The target was a DUF4412 domain-containing protein from Armatimonadota.

Target sequence: MRHFGALVAVFAATVALAGQSTFKFERKYVEGEKEAFKLTLSMESNFGSIDILMNQNAVVKKVYENGDADLETIISGMKVAMNGQEMPTPAQDVTMITKVSKSGAILSAGGMSGGSGMGMNLGFMRFATAGMDKPLTVGQTYDIDYKDPANPKQSVKGTVKLESITEGKAKLLSKLALVTTEGQPPMDVNMTTFVEVSSSKLIKLEGTASNVPGMEQLGTSTVQFAMAAAKS

Starting nanobody, numbered sequentially along the chain: EVQLVESGGGLVQPGRSLTLSCAASGFSISLDTMGWYRQAPGKQRELVAAIYDEDTFYIDSVRGRFTISRDNAKNSIYLQMNSLRPEDTALYYCARIDVSPASGSVTFYWGQGTQVTVSS

In silico complex, binder last:
């Protein structure tokens, strides 16, 4: 007689409960609302590993009648480590004003340029959901085909999949090709995003960007990235 | 155009001193992190020292022997190397490290290097 008791218990413990099958991304912005994030960038270069850490703090400055908002975002506290050793770095903060939709799209942005390192544009979240005005269904993949009206030389094509909803968290898988500089090959982004179902607030995202422009002297064009909600 | 020109390398005996200089043009050194890297034969280029404003960094093998400094009026950085050892033998590079918070990018600009040889 074969012994199966331990295996059955393991399978029972790992079976996910039937959960919510749809998710509509809808941020309900409130004037004065604050969000804080930590951003990490990592790359392997000809000179060893490079790690960059930043704080991103946003304040909702205005909420429009249609639910869109103006955000003031301050990027600060940049630290650069080379082979795990922190270097002295400028303490210069960057302030951006962005207009965002309740579906998470960036509608306009000050200071967004096609300069060196443009591929880490903070607008990645605007492409996390293909059906921003509709409920997304678990297991379905949605096409993205978007041109930036404020900068029509910038475009995004790809897909977003709602992979799962577990414990009030929606998991989104994104595969994007971003054209940030005219005449250059697209930057390829693979990203996993977790959002709270109840609020559509970002919990975390992480991914890999390839063909990142302006990195030739580093001997790589690939960046690993992560962004996570932090205590404000 | 960004340019970095190193000088002051040479052949010295162990225990002696050298001062390396790096003249920068095309940017102000006060705006970015500046550093010295070295590459010994058959090895990868390694960070030796870095400076921004009043903050400095040194790898452990040179701490207490090497001093990085800057002169904003001459747009130059220096590396004072005291108590030189044979293992300090390398090609020394001046570097500008340009970090952009908005784009999350790091760009390196290098000089051609100056040779330091420490042997009896």
């Amino acid at each position: 007689m074969r012994h199966f008791g331990a295996l059955v218990a393991v399978f029972a413990a790992t079976v996910a409960l039937a959960g919510q099958s749809t998710f509509k991304f809808e941020r309900k912005y409130v004037e004065g609302e604050k969000e804080a994030f930590k951003l990490t960038l990592s790359m392997e270069s000809n000179f060893g590993s490079i790690d960059i850490l930043m704080n991103q703090n946003a304040v909702v400055k205005k909420v429009y009648e249609n639910g869109d908002a103006d955000l003031e975002t301050i990027i600060s506290g940049m630290k650069v480590a080379m082979n795990g050793q922190e270097m002295p770095t400028p303490a210069q903060d960057v302030t951006m004003i962005t207009k965002v939709s309740k579906s998470g799209a960036i509608l306009s942005a000050g200071g967004m340029s096609g300069g060196s390192g443009m591929g880490m544009n903070l607008g990645f979240m605007r492409f996390a959901t293909a059906g921003m005005d509709k409920p997304l269904t678990v297991g379905q993949t949605y096409d993205i085909d978007y041109k930036d009206p404020a900068n029509p030389k910038q475009s995004v094509k790809g897909t977003v999949k709602l992979e799962s909803i577990t414990e009030g968290k929606a998991k989104l898988l994104s595969k994007l090709a971003l054209v940030t500089t005219e005449g250059q090959p697209p930057m390829d982004v693979n990203m996993t995003t977790f959002v709270e179902v109840s609020s559509s607030k970002l919990i975390k995202l992480e991914g890999t960007a390839s063909n990142v422009p302006g990195m030739e002297q580093l001997g790589t064009s690939t960046v690993q990235f992560a962004m996570a909600a932090a205590k404000s | 155009e960004v340019q970095l020109v190193e000088s002051g390398g040479g052949l010295v005996q162990p225990g002696r001193s050298l001062t390396l200089s790096c003249a920068a043009s095309g940017f102000s050194i006060s705006l970015d992190t500046m550093g010295w890297y070295r590459q010994a034969p058959g090895k990868q280029r390694e960070l030796v020292a870095a400076i921004y404003d009043e903050d400095t960094f040194y790898i452990d093998s040179v701490r207490g022997r090497f001093t990085i400094s800057r002169d904003n009026a001459k747009n130059s950085i220096y590396l004072q190397m005291n108590s030189l050892r044979p293992e300090d033998t390398a090609l020394y590079y001046c570097a500008r490290i340009d970090v952009s918070p908005a784009s999350g990018s790091v760009t390196f600009y290098w000089g051609q290097g100056t040779q330091v040889t420490v042997s009896s």

All structures and binding outcomes here were computed rather than measured.

## Trial 1: Ser103→Gly

Ser103, in the binder's CDR3, only grazed target Ser116, Met118 and Met120. With Ser103→Gly, predicted binding was about as strong as in the starting design, which remained the current lead. Glycine was similarly peripheral, and a new contact between binder Gln44 and target Asn46 brought no clear benefit.

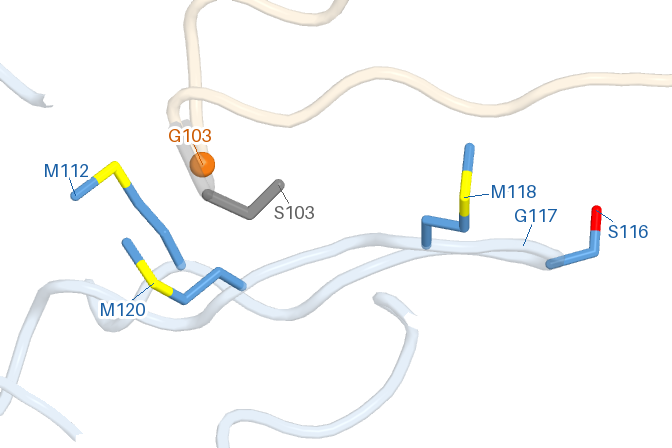
Ser103→Gly near target Ser116, Met118 and Met120, with the old residue in gray, the new in orange and the target's in blue. Here and below, any dashes link polar atoms that lie close in one sampled model; the text follows the consensus of the predictions, so the two can differ.

## Trial 2: Ser100→Gly + Pro101→Ala

In CDR3, Ser100 skimmed target Met78, while Pro101 rested against Met78 and Val94. The combined effect was favorable for predicted binding, making this the current lead. Gly100 brushed target Gln92, while Ala101 kept Met78, lost Val94 and hydrogen-bonded to Gln92 through its backbone. That bond may have helped, but this trial could not separate the replacements.

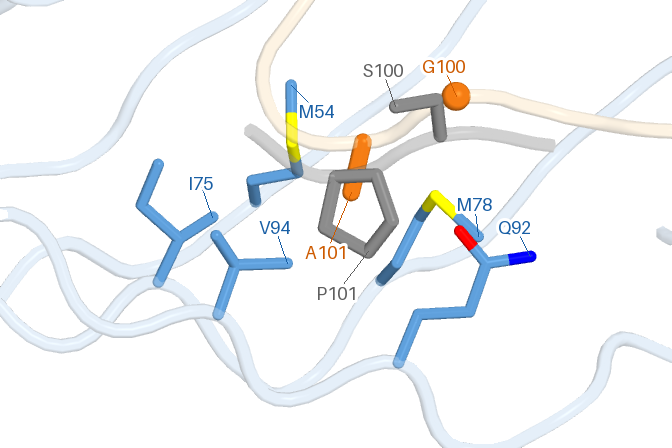
Ser100→Gly + Pro101→Ala beside target Met78, Gln92 and Val94.

## Trial 3: Val99→Pro

Val99 in CDR3 lay against target Met78 and Val80, its backbone hydrogen-bonded to Gln92. For the Val99→Pro variant, predicted affinity declined sharply. No reliable complex emerged, leaving no contacts to explain the loss. Proline may have restricted this particular version of the loop unfavorably.

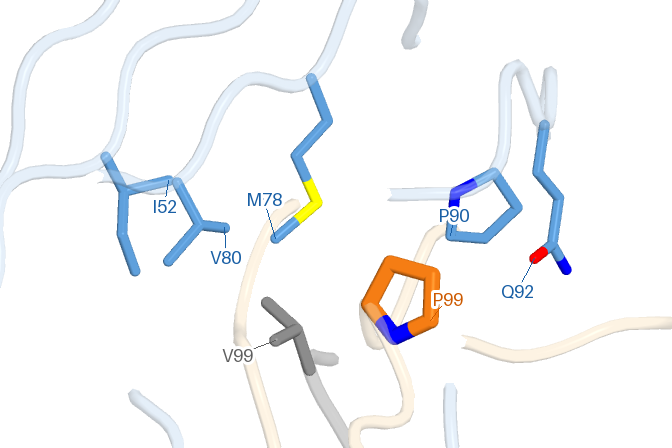
Val99→Pro with target Met78, Val80 and Gln92.

## Trial 4: Ala101→Pro

This reversion removed the binder alanine that touched target Met78 and bonded to Gln92. Ala101→Pro was computed to be unfavorable against the target. Proline regained target Val94 but lost the hydrogen bond, plausibly because it has no backbone NH to donate. Ala101 stayed.

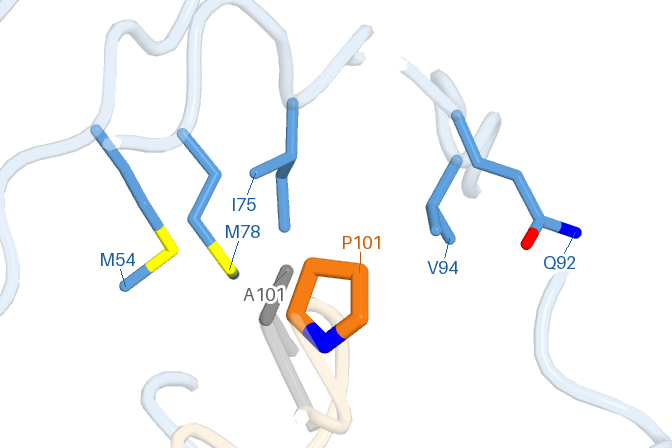
Ala101→Pro among target Met78, Gln92 and Val94.

## Trial 5: Ile97→Thr + Val99→Glu

In CDR3, Ile97 contacted target Met87, and Val99 met Met78, Val80 and Gln92. With both replaced, modelled binding strength shrank drastically, and no dependable pose was found. Burying glutamate among hydrophobic side chains was probably costly, though the smaller, more polar threonine could also have contributed.

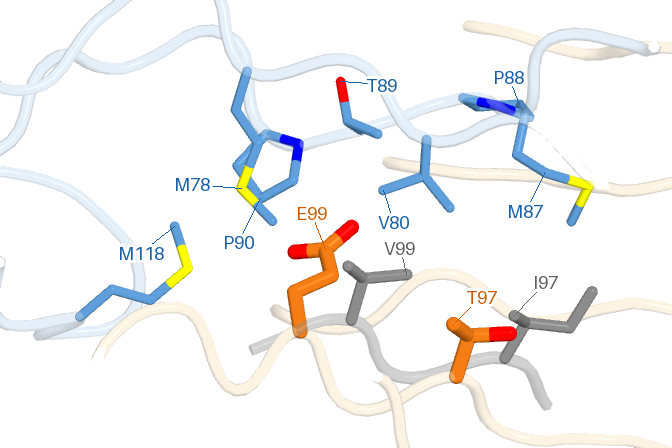
Ile97→Thr + Val99→Glu with target Met78, Val80 and Met87.

## Trial 6: Ala102→Arg + Phe108→Tyr

CDR3's Ala102 touched target Val94, while Phe108 nestled among target Phe47, Met82 and Leu218, its backbone bonded to Gln217. In this variant, predicted binding was weaker than in the current lead. Arg102 reached target Ile75, Val94 and Met96, whereas Tyr108 lost Met82 and the hydrogen bond. Either the charge or the hydroxyl may have suited these nonpolar surroundings poorly.

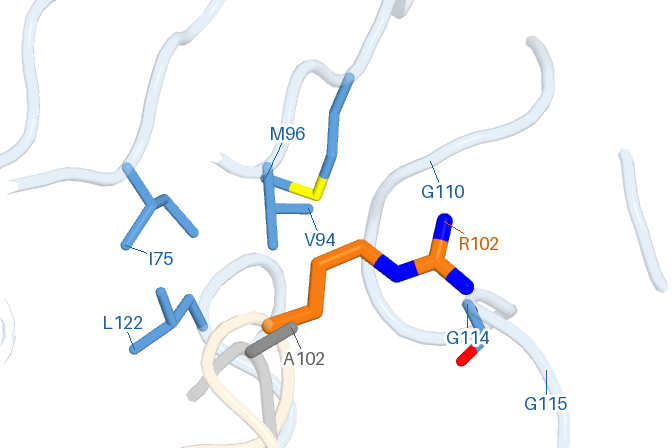
Ala102→Arg near target Ile75, Val94 and Met96.

## Trial 7: Gly100→Ser

Binder Gly100 made only glancing contact with target Gln92. Restoring serine had a favorable effect on predicted binding and was carried forward. Ser100 touched Gln92 just as lightly, so the contacts did not explain the gain. Serine, being less flexible than glycine, may have steadied CDR3.

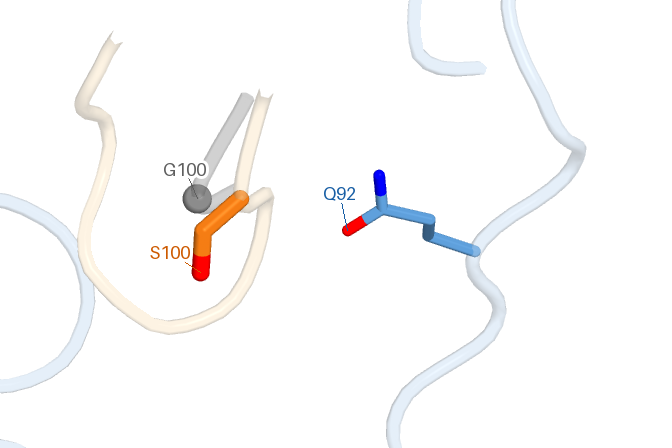
Gly100→Ser beside target Gln92.

## Trial 8: Phe57→Met

Phe57 in CDR2 leaned on target Gln85 and Pro88. For the Phe57→Met variant, predicted affinity improved, and it became the current lead. Met57 kept both partners and added target Met87, perhaps because a flexible chain fitted this loop better than a rigid ring. Elsewhere, binder Leu47 took over from Ile97 against Met87, and binder Gln44 touched target Asn46 and bonded to the backbone of Ser45.

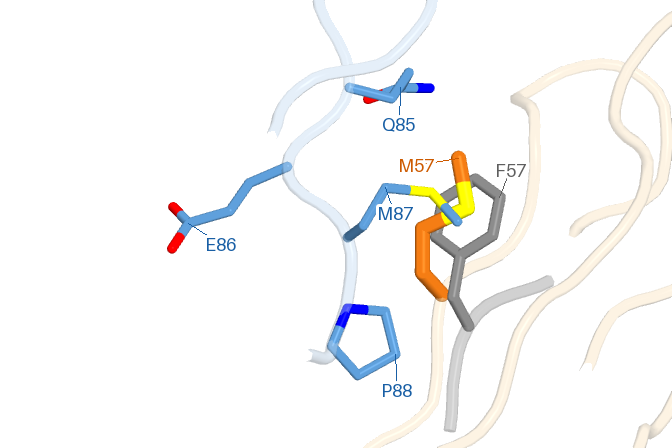
Phe57→Met alongside target Gln85, Met87 and Pro88.

## Trial 9: Tyr52→Arg + Thr107→Tyr

Tyr52 in CDR2 lay along target Pro88, Thr89 and Pro90, and Thr107 in CDR3 grazed target Gln217. The pair was predicted to be strongly unfavorable, with no convincing placement on the target. Aromatic rings stack well on prolines, so losing Tyr52 was a plausible cause, though neither replacement was tested alone.

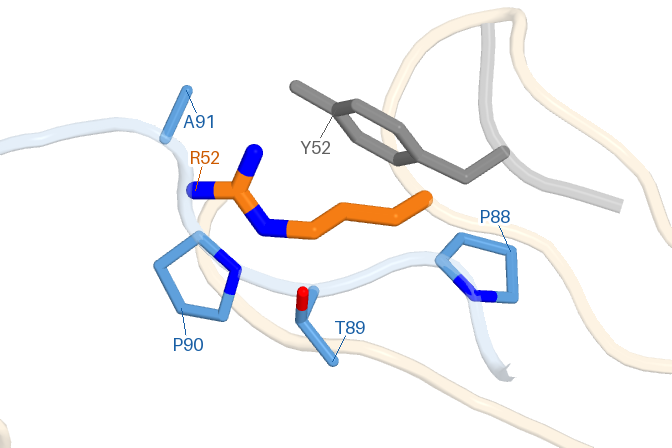
Tyr52→Arg with target Pro88, Thr89 and Pro90.

## Trial 10: Val99→Pro

This replacement returned in a binder now carrying Ser100 and Met57, where Val99 still engaged target Met78, Val80 and Gln92. Modelled binding strength persisted, and the current lead kept valine. Pro99 retained those contacts, including the backbone hydrogen bond, and added target Met87 and Thr89. Binder Ile97 regained Met87, while Thr33, Leu47 and Ala50 lost some packing on that target loop. The contrast with trial 3 suggested that tolerance for proline depended on the surrounding sequence.

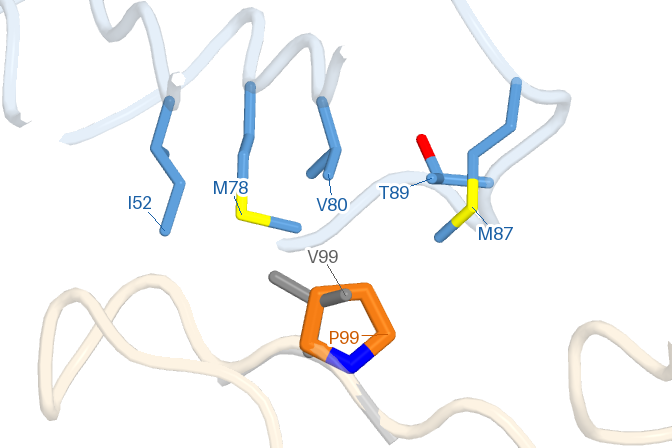
Val99→Pro among target Met78, Val80, Met87 and Thr89.

## Trial 11: Ile51→Pro + Thr107→Arg

Ile51 in CDR2 and Thr107 in CDR3 only skimmed target Pro88 and Gln217, respectively. In this variant, predicted binding was far weaker than in the current lead, and no trustworthy complex was obtained. Proline might have distorted the strand supporting binder Tyr52, but the arginine could also have been responsible.

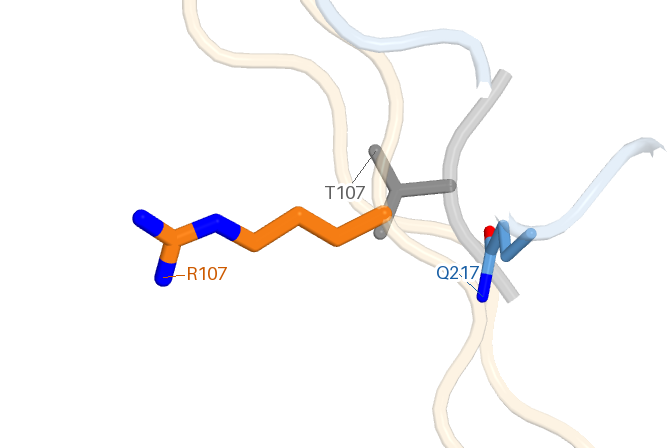
Thr107→Arg near target Gln217, with the variant laid onto the earlier design's pose.

## Trial 12: Asp55→Ala

Asp55 in CDR2 scarcely reached target Pro88. The effect of Asp55→Ala on computed binding was about neutral, and it was not kept. Alanine was equally marginal, suggesting the charge mattered little. Binder Phe108 gained packing against target Gln217, while binder Gln44 lost its bond to target Ser45.

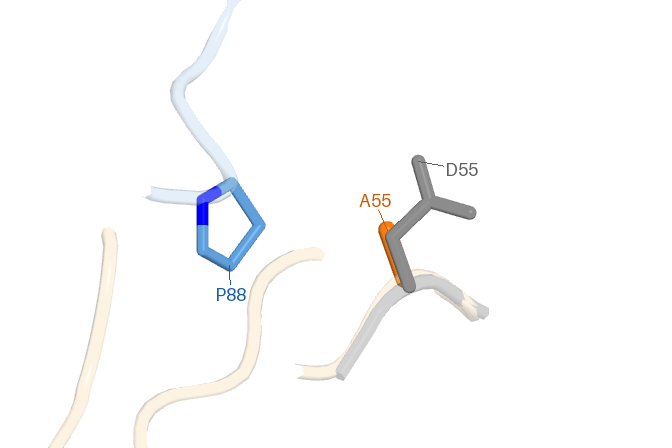
Asp55→Ala beside target Pro88.

## Trial 13: Leu31→Phe + Thr107→Ile

Leu31 in CDR1 brushed target Pro90, as binder Thr107 did target Gln217. For the double variant, predicted affinity declined. The larger Phe31 still only grazed Pro90, and Ile107 had no consistent target contact. These small shifts did not show which replacement was responsible.

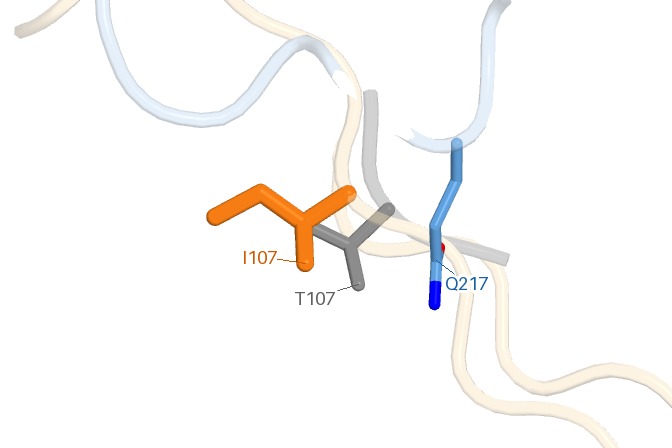
Thr107→Ile with target Gln217.

## Trial 14: Ser105→Thr

Ser105 in CDR3 lightly touched target Ile52 and Gly117. Ser105→Thr had essentially no predicted effect on binding, so the current lead stood. Threonine merely skimmed Ile52, its extra methyl group apparently finding little to grip.

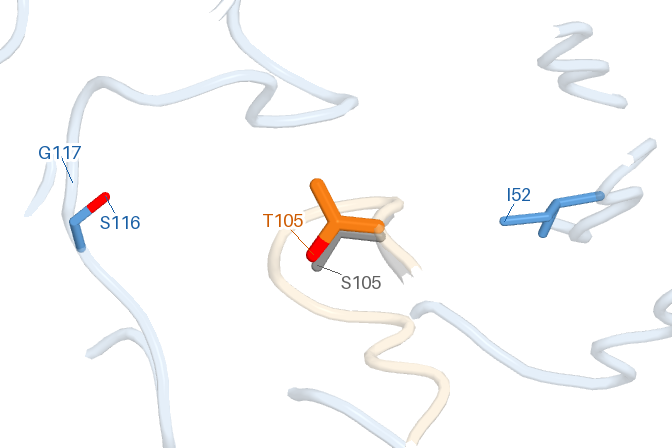
Ser105→Thr near target Ile52, Ser116 and Gly117.

## Trial 15: Thr107→Ile

Binder Thr107, at the fringe of target Gln217, was now replaced alone. For the Thr107→Ile variant, predicted binding strength shrank, so this replacement could have accounted for the decline in trial 13. Isoleucine made the same faint contact, leaving the loss unexplained. Threonine's hydroxyl may have suited the loop's shape or solvation.

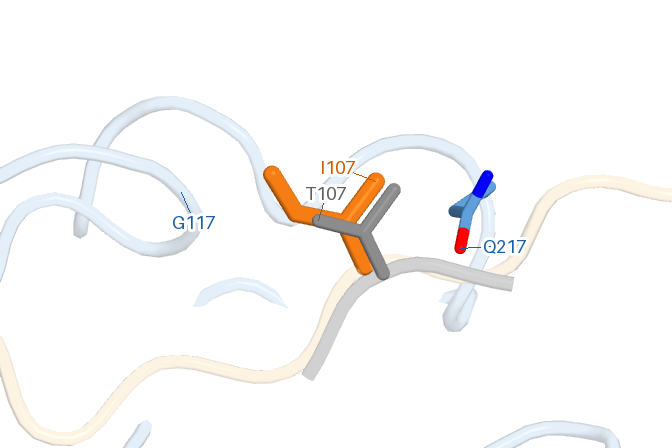
Thr107→Ile near target Gly117 and Gln217.

## The best design and what the predictions favored

The best design was the trial 8 variant, which differed from the start by Phe57→Met + Pro101→Ala. It had a confidently modelled interface and was predicted to bind far better than the start.

Final sequence: EVQLVESGGGLVQPGRSLTLSCAASGFSISLDTMGWYRQAPGKQRELVAAIYDEDTMYIDSVRGRFTISRDNAKNSIYLQMNSLRPEDTALYYCARIDVSAASGSVTFYWGQGTQVTVSS

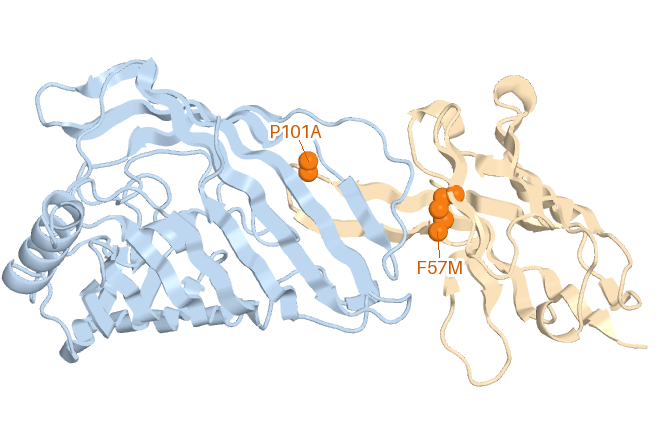
The final complex, with the target in pale blue, the binder in pale orange, and the Phe57→Met and Pro101→Ala side chains as orange spheres.

The predictions favored hydrophobic packing supported by backbone hydrogen bonds. Binder Thr33, Leu47, Ala50, Tyr52 and Met57 cradled the target loop around Met87 and Pro88. Binder Gln44, Arg45, Phe108 and Trp110 gathered around target Phe47. In CDR3, Val99 covered target Met78 and Val80, and Val106 met target Ile50. The backbones of binder residues 99 and 101 bonded to target Gln92, and those of 102 and 103 to target Met120 and Met118, respectively.

On the binder, single replacements supported flexible methionine over phenylalanine at 57, serine over glycine at 100, alanine over proline at 101, and threonine over isoleucine at 107. Paired replacements suggested, less firmly, keeping an aromatic ring at 52, nonpolar side chains at 97, 99 and 108, and a small one at 102. Positions 55, 103 and 105 tolerated the modest changes tried.

The predictions argued tentatively against placing charges on the target's hydrophobic patches or proline at binder position 51, and proline at 99 was tolerated in only one background. They also favored keeping Thr107: despite its faint contact, every variant that replaced it fared worse.